Scientist: The target is 30S ribosomal protein S7 from Eustigmatophyceae: MKNCKKKAQYLTRKFINHLMLDGKKQKAEKIFVESLNLIYEKEKKDCLTVFFRALENSKPLVEIRSIRRGGATYQVPIPIHENRSLSLAIKWLINAARKKGSFTAFNLSITLLKASKNQGDCIKKREAIHKVALKNRSFVHFRRF

The starting antibody Fv, numbered sequentially along each chain, is: VH: QVQLQESGPGLVKPSETLSLTCTVSGFSVSNNYLHWVRQAPGKGLEWLGVIYYGVSTYYNTPFTSRLTISVDTSKNQFSLKLSSVTAADTAVYYCARNQIRTLDHWGQGTLVTVSS VL: EIVLTQSPDFQSVTPKEKVTITCRASQSVDMILHWYQQKPDQSPKLLIKHAFFLESGIPSRFSGSGSGTDFTLTINSLEAEDAATYYCQQHYNEPLTFGQGTKLEIK

Structure prediction before any mutation:
Amino acid sequence: MKNCKKKAQYLTRKFINHLMLDGKKQKAEKIFVESLNLIYEKEKKDCLTVFFRALENSKPLVEIRSIRRGGATYQVPIPIHENRSLSLAIKWLINAARKKGSFTAFNLSITLLKASKNQGDCIKKREAIHKVALKNRSFVHFRRF
Amino acid sequence: QVQLQESGPGLVKPSETLSLTCTVSGFSVSNNYLHWVRQAPGKGLEWLGVIYYGVSTYYNTPFTSRLTISVDTSKNQFSLKLSSVTAADTAVYYCARNQIRTLDHWGQGTLVTVSS
Amino acid sequence: EIVLTQSPDFQSVTPKEKVTITCRASQSVDMILHWYQQKPDQSPKLLIKHAFFLESGIPSRFSGSGSGTDFTLTINSLEAEDAATYYCQQHYNEPLTFGQGTKLEIK
């Protein structure tokens, strides 16, 4: 019972920490909580399930690293580490919410809801990076030196 | 080293509940997505469901009324219960770990036969 | 539900030859498609993750390609030990689904 909440609390805390600007954690917490309330009011769903699905769907599977070899620079696909993929997903979700003009709980709620359905700007960004990885797949061996 | 091992009765009577346990080592059941997959004799692989402890659970549509996946964090185990079984539930049952949307480690499998 | 269709269902192949197995998804799965090898009475073994990344310990004669809806698994020079059933699997959306399998045998 206590242990089933620790992972949910960890993910929520990590998201709020990235959401925070200028050390204003309480403001970030208020925005996050309101965004979840808006999801609940709109969808009548477990809002935490929507949040966790948005995180998972937004995770990239690969990242691109610039590697120099023989005087040239190559864009090399690297299998992503779990902690890094989570951090990127959080950053992308927050950035997508901010691009809609004013940063509001409403805009965050819409961004999370779309991502939970595998839709929206964050998902498009994931897919764009995956497309670059496919294009450069022949360079995978360059990450070994 | 990551390892998963299925255990449970190999024979179950029709209409009863199939119950299996996966014992894991080299990782924590509380920090990973945990899956069950089965394979009827001579057939392909069928995904049953997933649990992420304390976060989410998803069951494949044909099993939503009969399937329960649960976690025992103190024993580092997770379990499958499938109620009201029939001969169609005879299969090899596998537990598996998920990493970056990939089932990278599987148990050896355990055959469960549903027979009168 | 995303349906994965493999081709061929069965192939008998001469050693040292190149083998290509295809997997077509009923809708885009991005690059979130994996290949598994299963030998008789064994559990599936991950070969290729995320369309083209070779899993550690898998021989370099195996390779993968594709994205979206069309994917291939290639075995460049078939060895006798490669006789097995091969499955593609998507993790783009739940439920996770597998292809119907491709059985390879040695002539």
């Amino acid at each position: 019972m206590k242990n089933c909440k620790k992972k949910a609390q960890y993910l929520t805390r990590k998201f709020i920490n990235h959401l925070m600007l200028d050390g204003k954690k309480q403001k970030a917490e208020k925005i996050f909580v309101e965004s979840l309330n808006l999801i609940y009011e709109k969808e009548k769903k477990d809002c935490l399930t929507v949040f966790f699905r948005a995180l998972e769907n937004s995770k990239p599977l690969v990242e691109i690293r610039s590697i120099r070899r023989g005087g040239a620079t190559y864009q090399v696909p690297i299998p992503i580490h779990e902690n890094r993929s989570l951090s990127l997903a959080i950053k992308w979700l927050i950035n997508a919410a901010r691009k809609k003009g004013s940063f509001t709980a409403f805009n965050l709620s819409i961004t999370l809801l779309k991502a939970s359905k595998n839709q929206g700007d964050c998902i498009k960004k994931r897919e764009a990076i995956h497309k670059v990885a496919l294009k450069n797949r022949s360079f995978v061996h360059f990450r070994r030196f | 080293q990551v390892q998963l091992q299925e255990s449970g009765p190999g024979l179950v009577k029709p209409s009863e509940t199939l119950s299996l346990t996966c014992t894991v080592s080299g990782f924590s059941v509380s920090n990973n997505y945990l899956h069950w997959v089965r394979q009827a004799p001579g057939k392909g692989l069928e995904w049953l469901g997933v649990i992420y402890y304390g976060v989410s659970t998803y069951y494949n549509t044909p099993f939503t009324s009969r399937l329960t996946i649960s976690v025992d964090t103190s024993k580092n185990q997770f379990s499958l219960k499938l109620s009201s079984v029939t001969a169609a539930d005879t299969a090899v049952y596998y537990c598996a770990r998920n990493q970056i949307r990939t089932l990278d480690h599987w148990g050896q499998g355990t055959l469960v036969t549903v027979s009168s | 539900e995303i349906v994965l269709t493999q081709s061929p269902d069965f192939q008998s192949v001469t050693p040292k030859e190149k083998v290509t197995i295809t997997c077509r998804a009923s809708q885009s799965v991005d690059m979130i498609l994996h290949w598994y090898q299963q030998k008789p009475d064994q559990s599936p073994k991950l070969l290729i993750k995320h369309a083209f990344f070779l899993e550690s310990g898998i021989p370099s004669r195996f390779s993968g390609s594709g994205s979206g809806t069309d994917f291939t698994l290639t075995i460049n020079s078939l060895e006798a030990e490669d006789a097995a059933t091969y499955y593609c699997q998507q993790h783009y959306n739940e439920p996770l689904t597998f292809g119907q399998g491709t059985k390879l045998e040695i002539k």

Colleague: All structures and binding effects here are computed predictions rather than measurements.

Scientist: The first round is VH Tyr52Lys with VL Ile32Met/Tyr92His. Does predicted binding go down?

Colleague: No, it stays about level. VL Met32 keeps the isoleucine's contact with target Leu61 and also reaches Arg126. However, VH Lys52 loses the tyrosine's packing against target Lys7, and VL positions 92 and 93 lose their hydrogen bonds to target Asn118. Gains and losses may offset each other. The starting design remains the parent sequence.

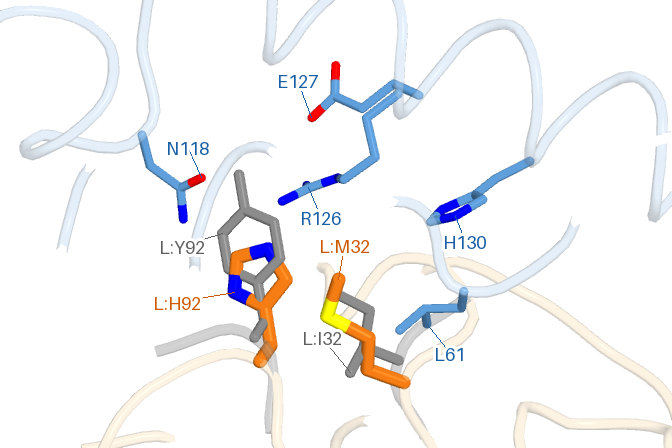
VL Ile32Met/Tyr92His near target Leu61, Asn118 and Arg126, with old side chains gray, new ones orange and target residues blue. These views use one predicted model apiece and draw its polar contacts as dashes; some don't hold up in repeat predictions, and the text doesn't count them.

Scientist: Is VH Gly54Ala with VL Asp30Tyr/Ile32Gln neutral for binding?

Colleague: Yes, it is predicted to be roughly neutral, so the parent sequence stays. VL Tyr30 still lies against target Glu127 but gives up the aspartate's salt bridge to Arg126 and hydrogen bond to His130. VL Gln32 still meets target Leu61, while VH Ala54 has no lasting contact. Removing a negative charge beside target Glu127 may compensate for the lost bonds.

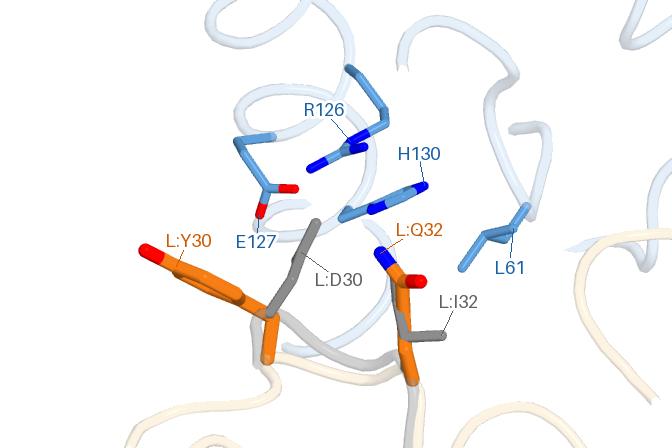
VL Asp30Tyr/Ile32Gln beside target Leu61, Arg126, Glu127 and His130.

Scientist: How would you classify VH Arg101Asp with VL Asp30His: enhancing, neutral or detrimental?

Colleague: Strongly detrimental to predicted affinity. In the parent sequence, VH Arg101 hydrogen-bonds to target Asn57 and the Glu56 backbone, and rests against Leu61. Aspartate is shorter and might be repelled by that glutamate. The variant cannot be placed reliably on the target, though, and the VL mutation may contribute.

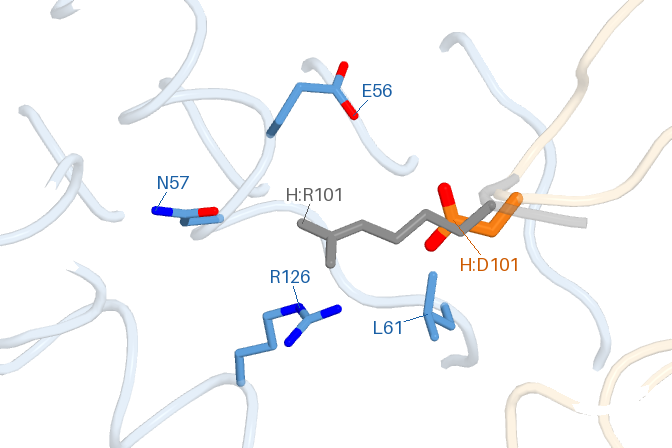
VH Arg101Asp with target Glu56, Asn57, Leu61 and Arg126.

Scientist: Suppose VH Tyr58His and VL Met31Ser/Ile32Asp were present. Would this be a poorer binder?

Colleague: Yes, a far poorer one is predicted. VL Met31 and Ile32 originally cover target His130 and Leu61, respectively, while VH Tyr58 only grazes target Arg53. Putting a charge beside the leucine could be costly, but no dependable bound arrangement emerges to show what the new residues do.

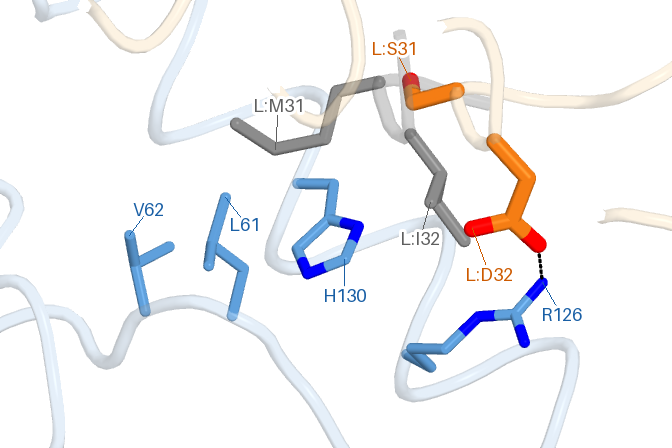
VL Met31Ser/Ile32Asp near target Leu61, Val62, Arg126 and His130.

Scientist: After VH Val55Thr with VL Ile32Ser/Tyr92Trp, does binding go down?

Colleague: No, predicted binding goes up, and this becomes the parent sequence. VL Trp92 keeps the backbone hydrogen bond to target Asn118, and its larger ring extends onto Arg126 and Glu127. That added surface may outweigh what is lost: VL Ser32 hardly reaches target Leu61, and VH Thr55 retains target Lys7 but leaves Phe52, which VH Tyr52 now covers. No single mutation can take the credit.

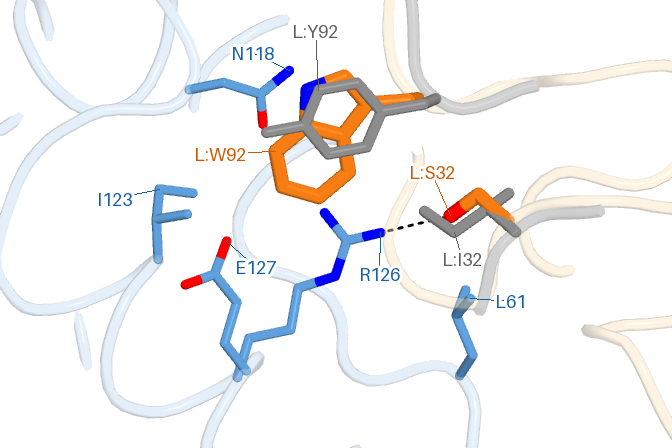
VL Ile32Ser/Tyr92Trp among target Leu61, Asn118, Arg126 and Glu127.

Scientist: Is VH Tyr53Gln/Thr55Val/Tyr58Glu a neutral change?

Colleague: No, it is modelled as detrimental. VH Gln53 loses the tyrosine's contact with target Leu11, and VH Val55 meets target Phe52 instead of Lys7. VH Glu58 replaces packing against target Arg53 with a salt bridge, which apparently cannot make up for the lost aromatic contacts.

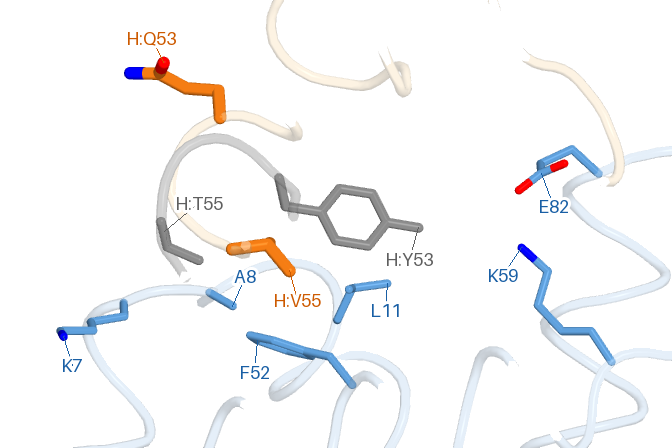
VH Tyr53Gln/Thr55Val near target Lys7, Leu11 and Phe52.

Scientist: Classify VH Tyr53Phe/Tyr58Glu with VL Phe53Ser: enhancing, neutral or detrimental?

Colleague: Detrimental, by prediction. VH Phe53 keeps target Leu11 and adds Tyr10, and VH Glu58 again pairs with target Arg53. The likelier problem is VL Ser53, which abandons the phenylalanine's whole patch of target Val62, Pro77, Ile78, Pro79 and Val140. A small polar side chain is ill suited to covering that hydrophobic surface.

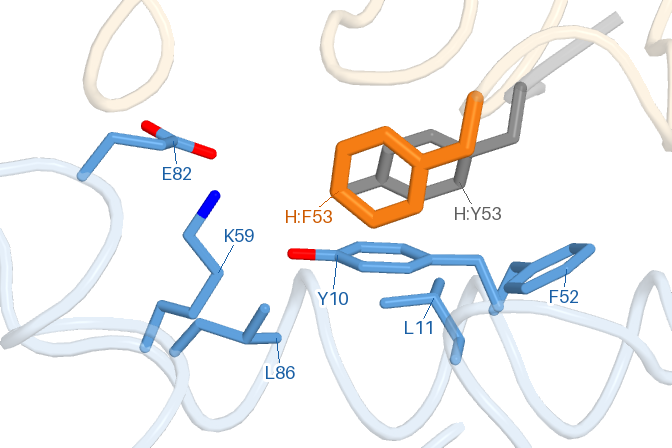
VH Tyr53Phe beside target Tyr10, Leu11 and Phe52.

Scientist: Suppose the binder carried VH Thr55Glu/Arg101Val. Would it be poorer?

Colleague: Yes, it is expected to be much poorer. Valine cannot supply the side-chain hydrogen bonds or salt bridge that VH Arg101 offers around target Glu56 and Asn57. VH Thr55 sits against target Lys7 in the parent sequence, but the variant's placement is too uncertain to say what glutamate does there.

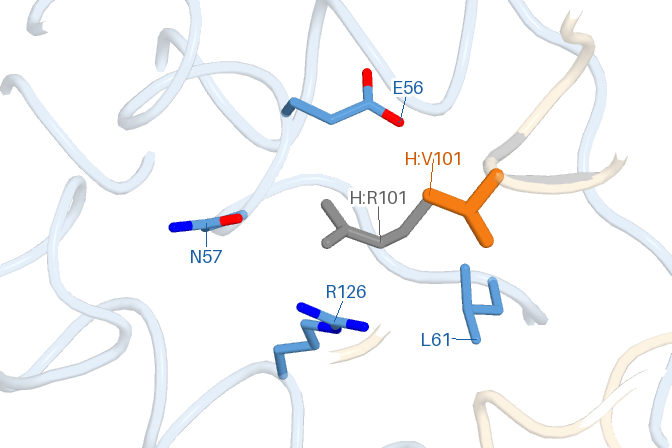
VH Arg101Val laid onto the parent sequence's pose, with target Glu56, Asn57 and Leu61.

Scientist: With VH Tyr53Asn/Thr55Val/Asn98Asp, does binding fall?

Colleague: Yes, computed binding falls. VH Asn53 only brushes target Leu11, where tyrosine packs, although VH Val55 adds target Phe52 to the Lys7 contact. VH Asp98 loses the asparagine's faint contact with target Glu56. Both the missing ring and an acid near that glutamate are plausible costs.

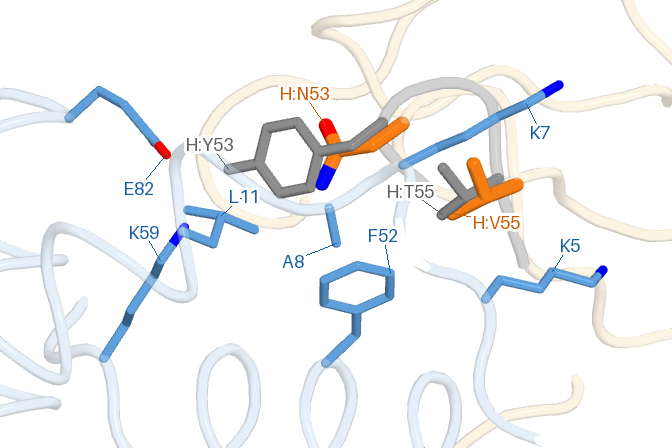
VH Tyr53Asn/Thr55Val with target Lys7, Leu11 and Phe52.

Scientist: Is VL Asp30Gly/His91Trp neutral as far as binding goes?

Colleague: No, it is predicted to be beneficial, and both mutations join the parent sequence. The contacts don't readily explain why. VL Gly30 loses the aspartate's hydrogen bond to target His130 and just skims Glu127, while neither residue at VL 91 makes steady contact. VL Met31 does gain target Leu134, and removing an acid near target Glu127 may help.

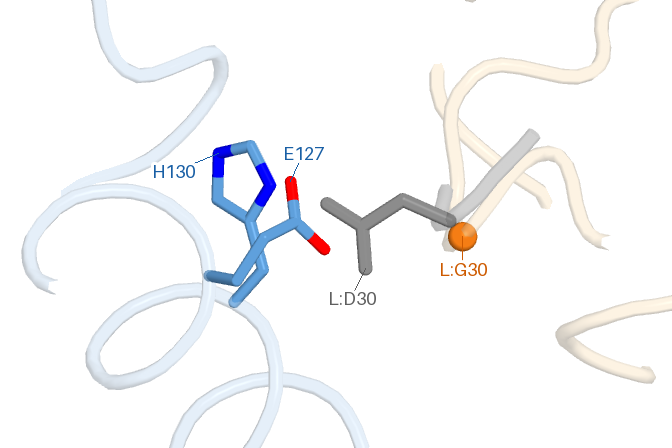
VL Asp30Gly beside target Glu127 and His130.

Scientist: Is VH Tyr53Leu/Ile100Tyr with VL Trp92Ser enhancing, neutral or detrimental?

Colleague: Severely detrimental to modelled affinity. VH Leu53 preserves contact with target Leu11 and Phe52. VH Tyr100, however, leaves target Leu61 and Ile80 and lies against His81 and Glu82. VL Ser92 keeps the backbone bond to target Asn118 but no longer covers Glu127. Lost packing at these two sites probably matters.

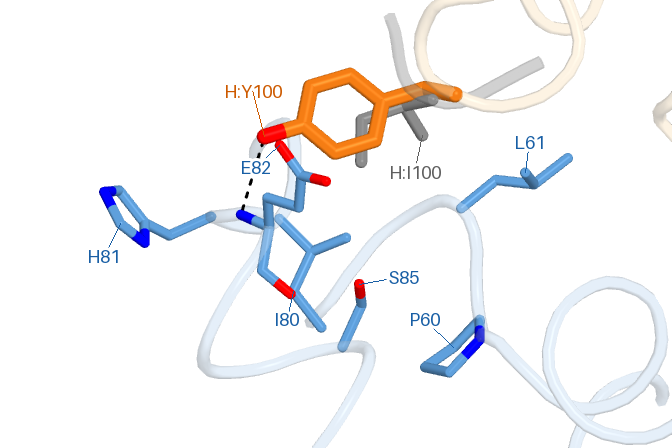
VH Ile100Tyr among target Leu61, Ile80, His81 and Glu82.

Scientist: If VH Thr57Asn and VL Phe53Val/Trp92Thr were present, would binding be poorer?

Colleague: Yes, poorer in the prediction. VL Val53 is hydrophobic but seems too short to span the target patch around Val62 and Pro79. VL Thr92 exchanges the tryptophan's contacts with target Asn118 and Glu127 for a backbone bond to Arg53. VH Asn57 loses only a marginal contact with target Thr49.

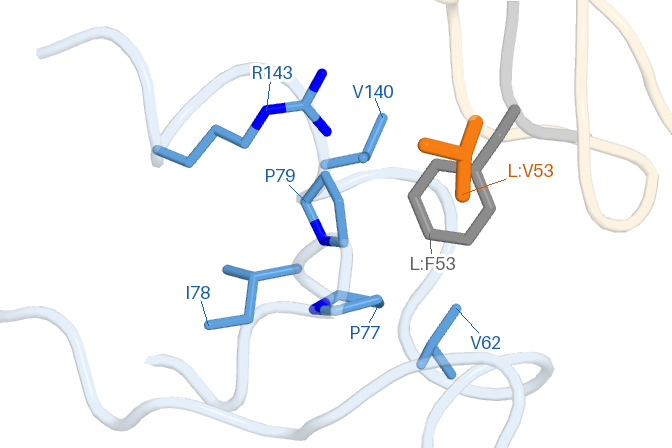
VL Phe53Val near target Val62, Pro77, Ile78, Pro79 and Val140.

Scientist: Does binding go down after VH Tyr33Pro/Ile100Phe/Thr102Ala?

Colleague: Yes, predicted binding goes down. The binder shifts, and VH Pro33 lacks the tyrosine's hydrogen bond to target Glu56. VH Phe100 keeps target Leu61 but swaps Ile80 and Glu82 for Ser85, while VH 102 has no steady contact either way. VH Arg101 also loses its bond to the target Glu56 backbone and its Leu61 contact, so the shift may unsettle it.

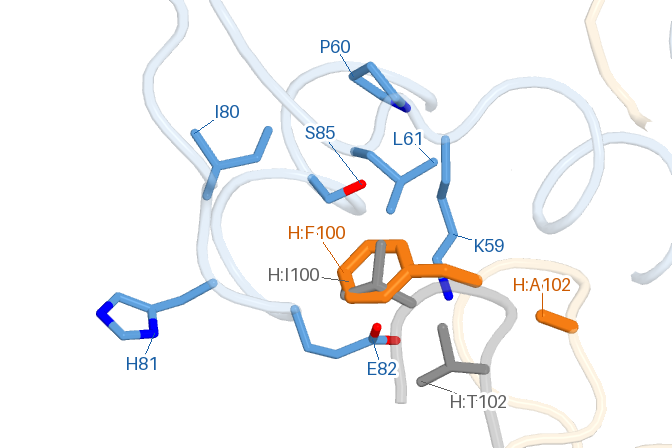
VH Ile100Phe/Thr102Ala with target Leu61, Ile80, Glu82 and Ser85.

Scientist: Is VH Tyr53His/Ile100Phe neutral?

Colleague: No, it is computed to be highly detrimental. VH His53 retains target Leu11 and Phe52 and adds Lys7. The binder shifts again, with VH Phe100 against target Leu61 and Ser85 and its backbone bonded to Glu56. Meanwhile, VH Tyr33 loses its bond to target Glu56, and VH Arg101 leaves target Leu61. These mixed changes don't explain so large a drop.

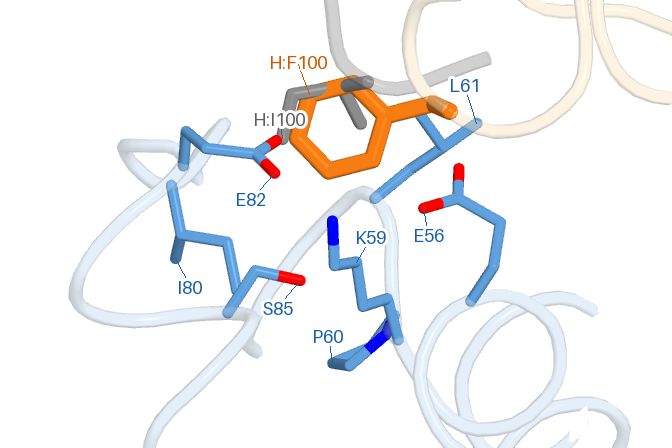
VH Ile100Phe near target Glu56, Lys59, Leu61 and Ser85.

Scientist: How would you classify VH Thr55Trp with VL Lys49Leu/Phe53Tyr?

Colleague: Strongly detrimental in the prediction. VH Trp55 reaches target Ala8, Leu11 and Phe52, where threonine makes little contact. VL Tyr53 keeps most of its patch, losing target Val62 but hydrogen-bonding to Arg143. VL Leu49, in the framework, loses a glancing contact with target Pro79. The cause is unclear, and extra contacts evidently don't guarantee a better design.

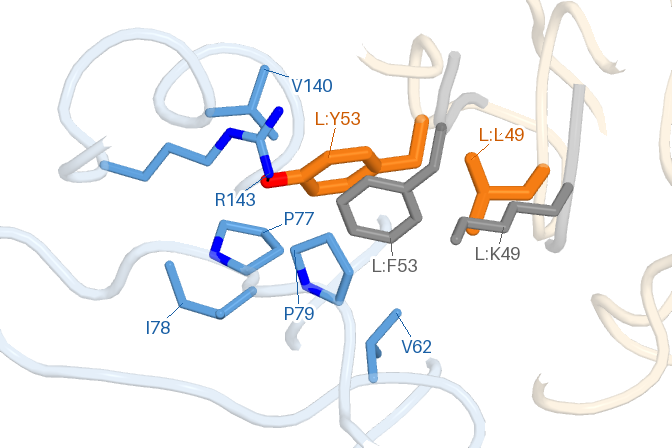
VL Lys49Leu/Phe53Tyr beside target Val62, Pro79, Val140 and Arg143.

Scientist: Suppose VH Tyr58Glu/Ile100Phe/Arg101Asn were present. Would this become a poorer binder?

Colleague: No, a better one is predicted, and it becomes the parent sequence. In a shifted pose, VH Phe100 lies against target Lys59, Leu61 and Ser85. VH Asn101 gives up the arginine's packing but hydrogen-bonds to target Arg53 and Asn57, and both new loop residues bond to target Glu56 through their backbones. VH Glu58 leaves target Arg53 and scarcely reaches Thr49. Since VH Phe100 appears in losing variants alongside VH Arg101, the compact asparagine may suit the shifted loop better, though no round isolates that pairing.

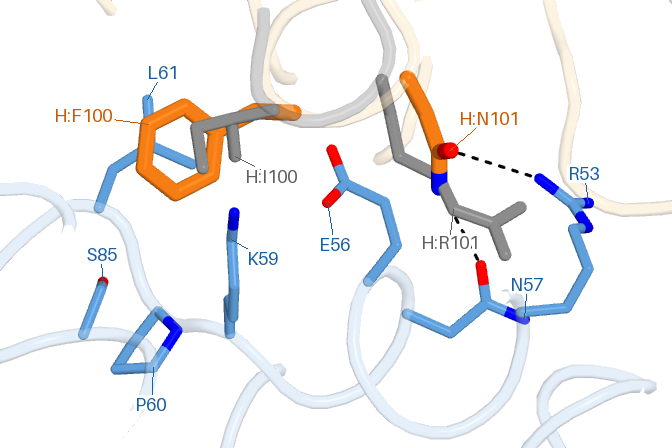
VH Ile100Phe/Arg101Asn, with the old binder laid onto the new pose, near target Arg53, Glu56, Asn57 and Leu61.

Scientist: After VH Asn31Arg/Phe100Gly/Asn101Phe, does binding go down?

Colleague: Yes, predicted binding drops sharply. VH Gly100 keeps the backbone bond to target Glu56 but has no side chain to cover Lys59, Leu61 and Ser85. VH Phe101 rests against target Glu56 and Asn57 without the asparagine's hydrogen bonds, and VH Arg31 meets target Tyr10 instead of Lys7. Losing both packing and polar bonds in CDR-H3 is the likely cost.

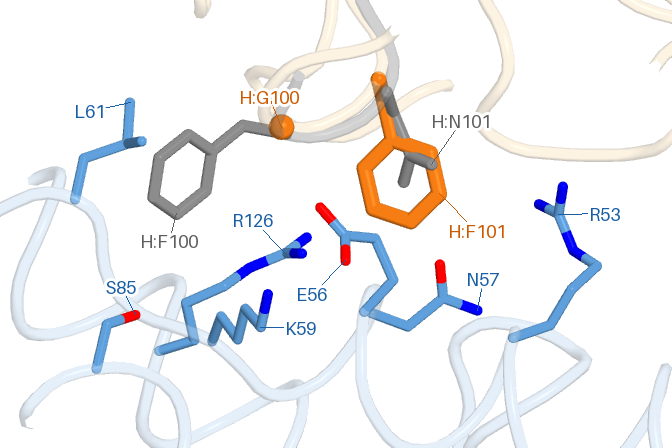
VH Phe100Gly/Asn101Phe among target Arg53, Glu56, Asn57, Leu61 and Ser85.

Scientist: Which design is best overall?

Colleague: The one carrying VH Val55Thr/Tyr58Glu/Ile100Phe/Arg101Asn and VL Asp30Gly/Ile32Ser/His91Trp/Tyr92Trp, predicted to bind far better than the start: VH: QVQLQESGPGLVKPSETLSLTCTVSGFSVSNNYLHWVRQAPGKGLEWLGVIYYGTSTEYNTPFTSRLTISVDTSKNQFSLKLSSVTAADTAVYYCARNQFNTLDHWGQGTLVTVSS VL: EIVLTQSPDFQSVTPKEKVTITCRASQSVGMSLHWYQQKPDQSPKLLIKHAFFLESGIPSRFSGSGSGTDFTLTINSLEAEDAATYYCQQWWNEPLTFGQGTKLEIK

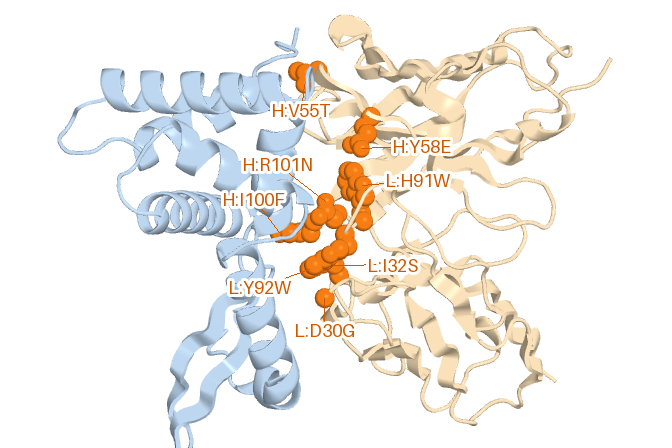
The final complex, with the target pale blue, the binder pale orange and side chains that differ from the start as orange spheres.

Scientist: What does this target want from a binder?

Colleague: The predictions favor a CDR-H3 that combines packing with hydrogen bonds. VH 100 needs a hydrophobic side chain over target Leu61, and VH 101 a hydrogen-bond donor near target Glu56 and Asn57, with phenylalanine and asparagine the best pairing seen. VH Asn98 adds a bond to target Glu56, while VH Tyr33, Tyr52 and Tyr53 surround target Phe52, the last also covering Leu11.

On VL, they favor Trp92 against target Asn118, Ile123 and Glu127, Phe53 by target Val62, and Met31 and Phe52 against target Leu134. In the final pose, VL Ser32 hydrogen-bonds to target Arg126, and VL Trp91 and Glu94 engage target Arg53.

Because mutations come in groups, individual preferences remain inferences. Still, the predictions argue against replacing VH Tyr53 or VL Phe53, shrinking VL 92 to serine or threonine, placing aspartate at VL 32, or putting an acidic or purely hydrophobic side chain at VH 101.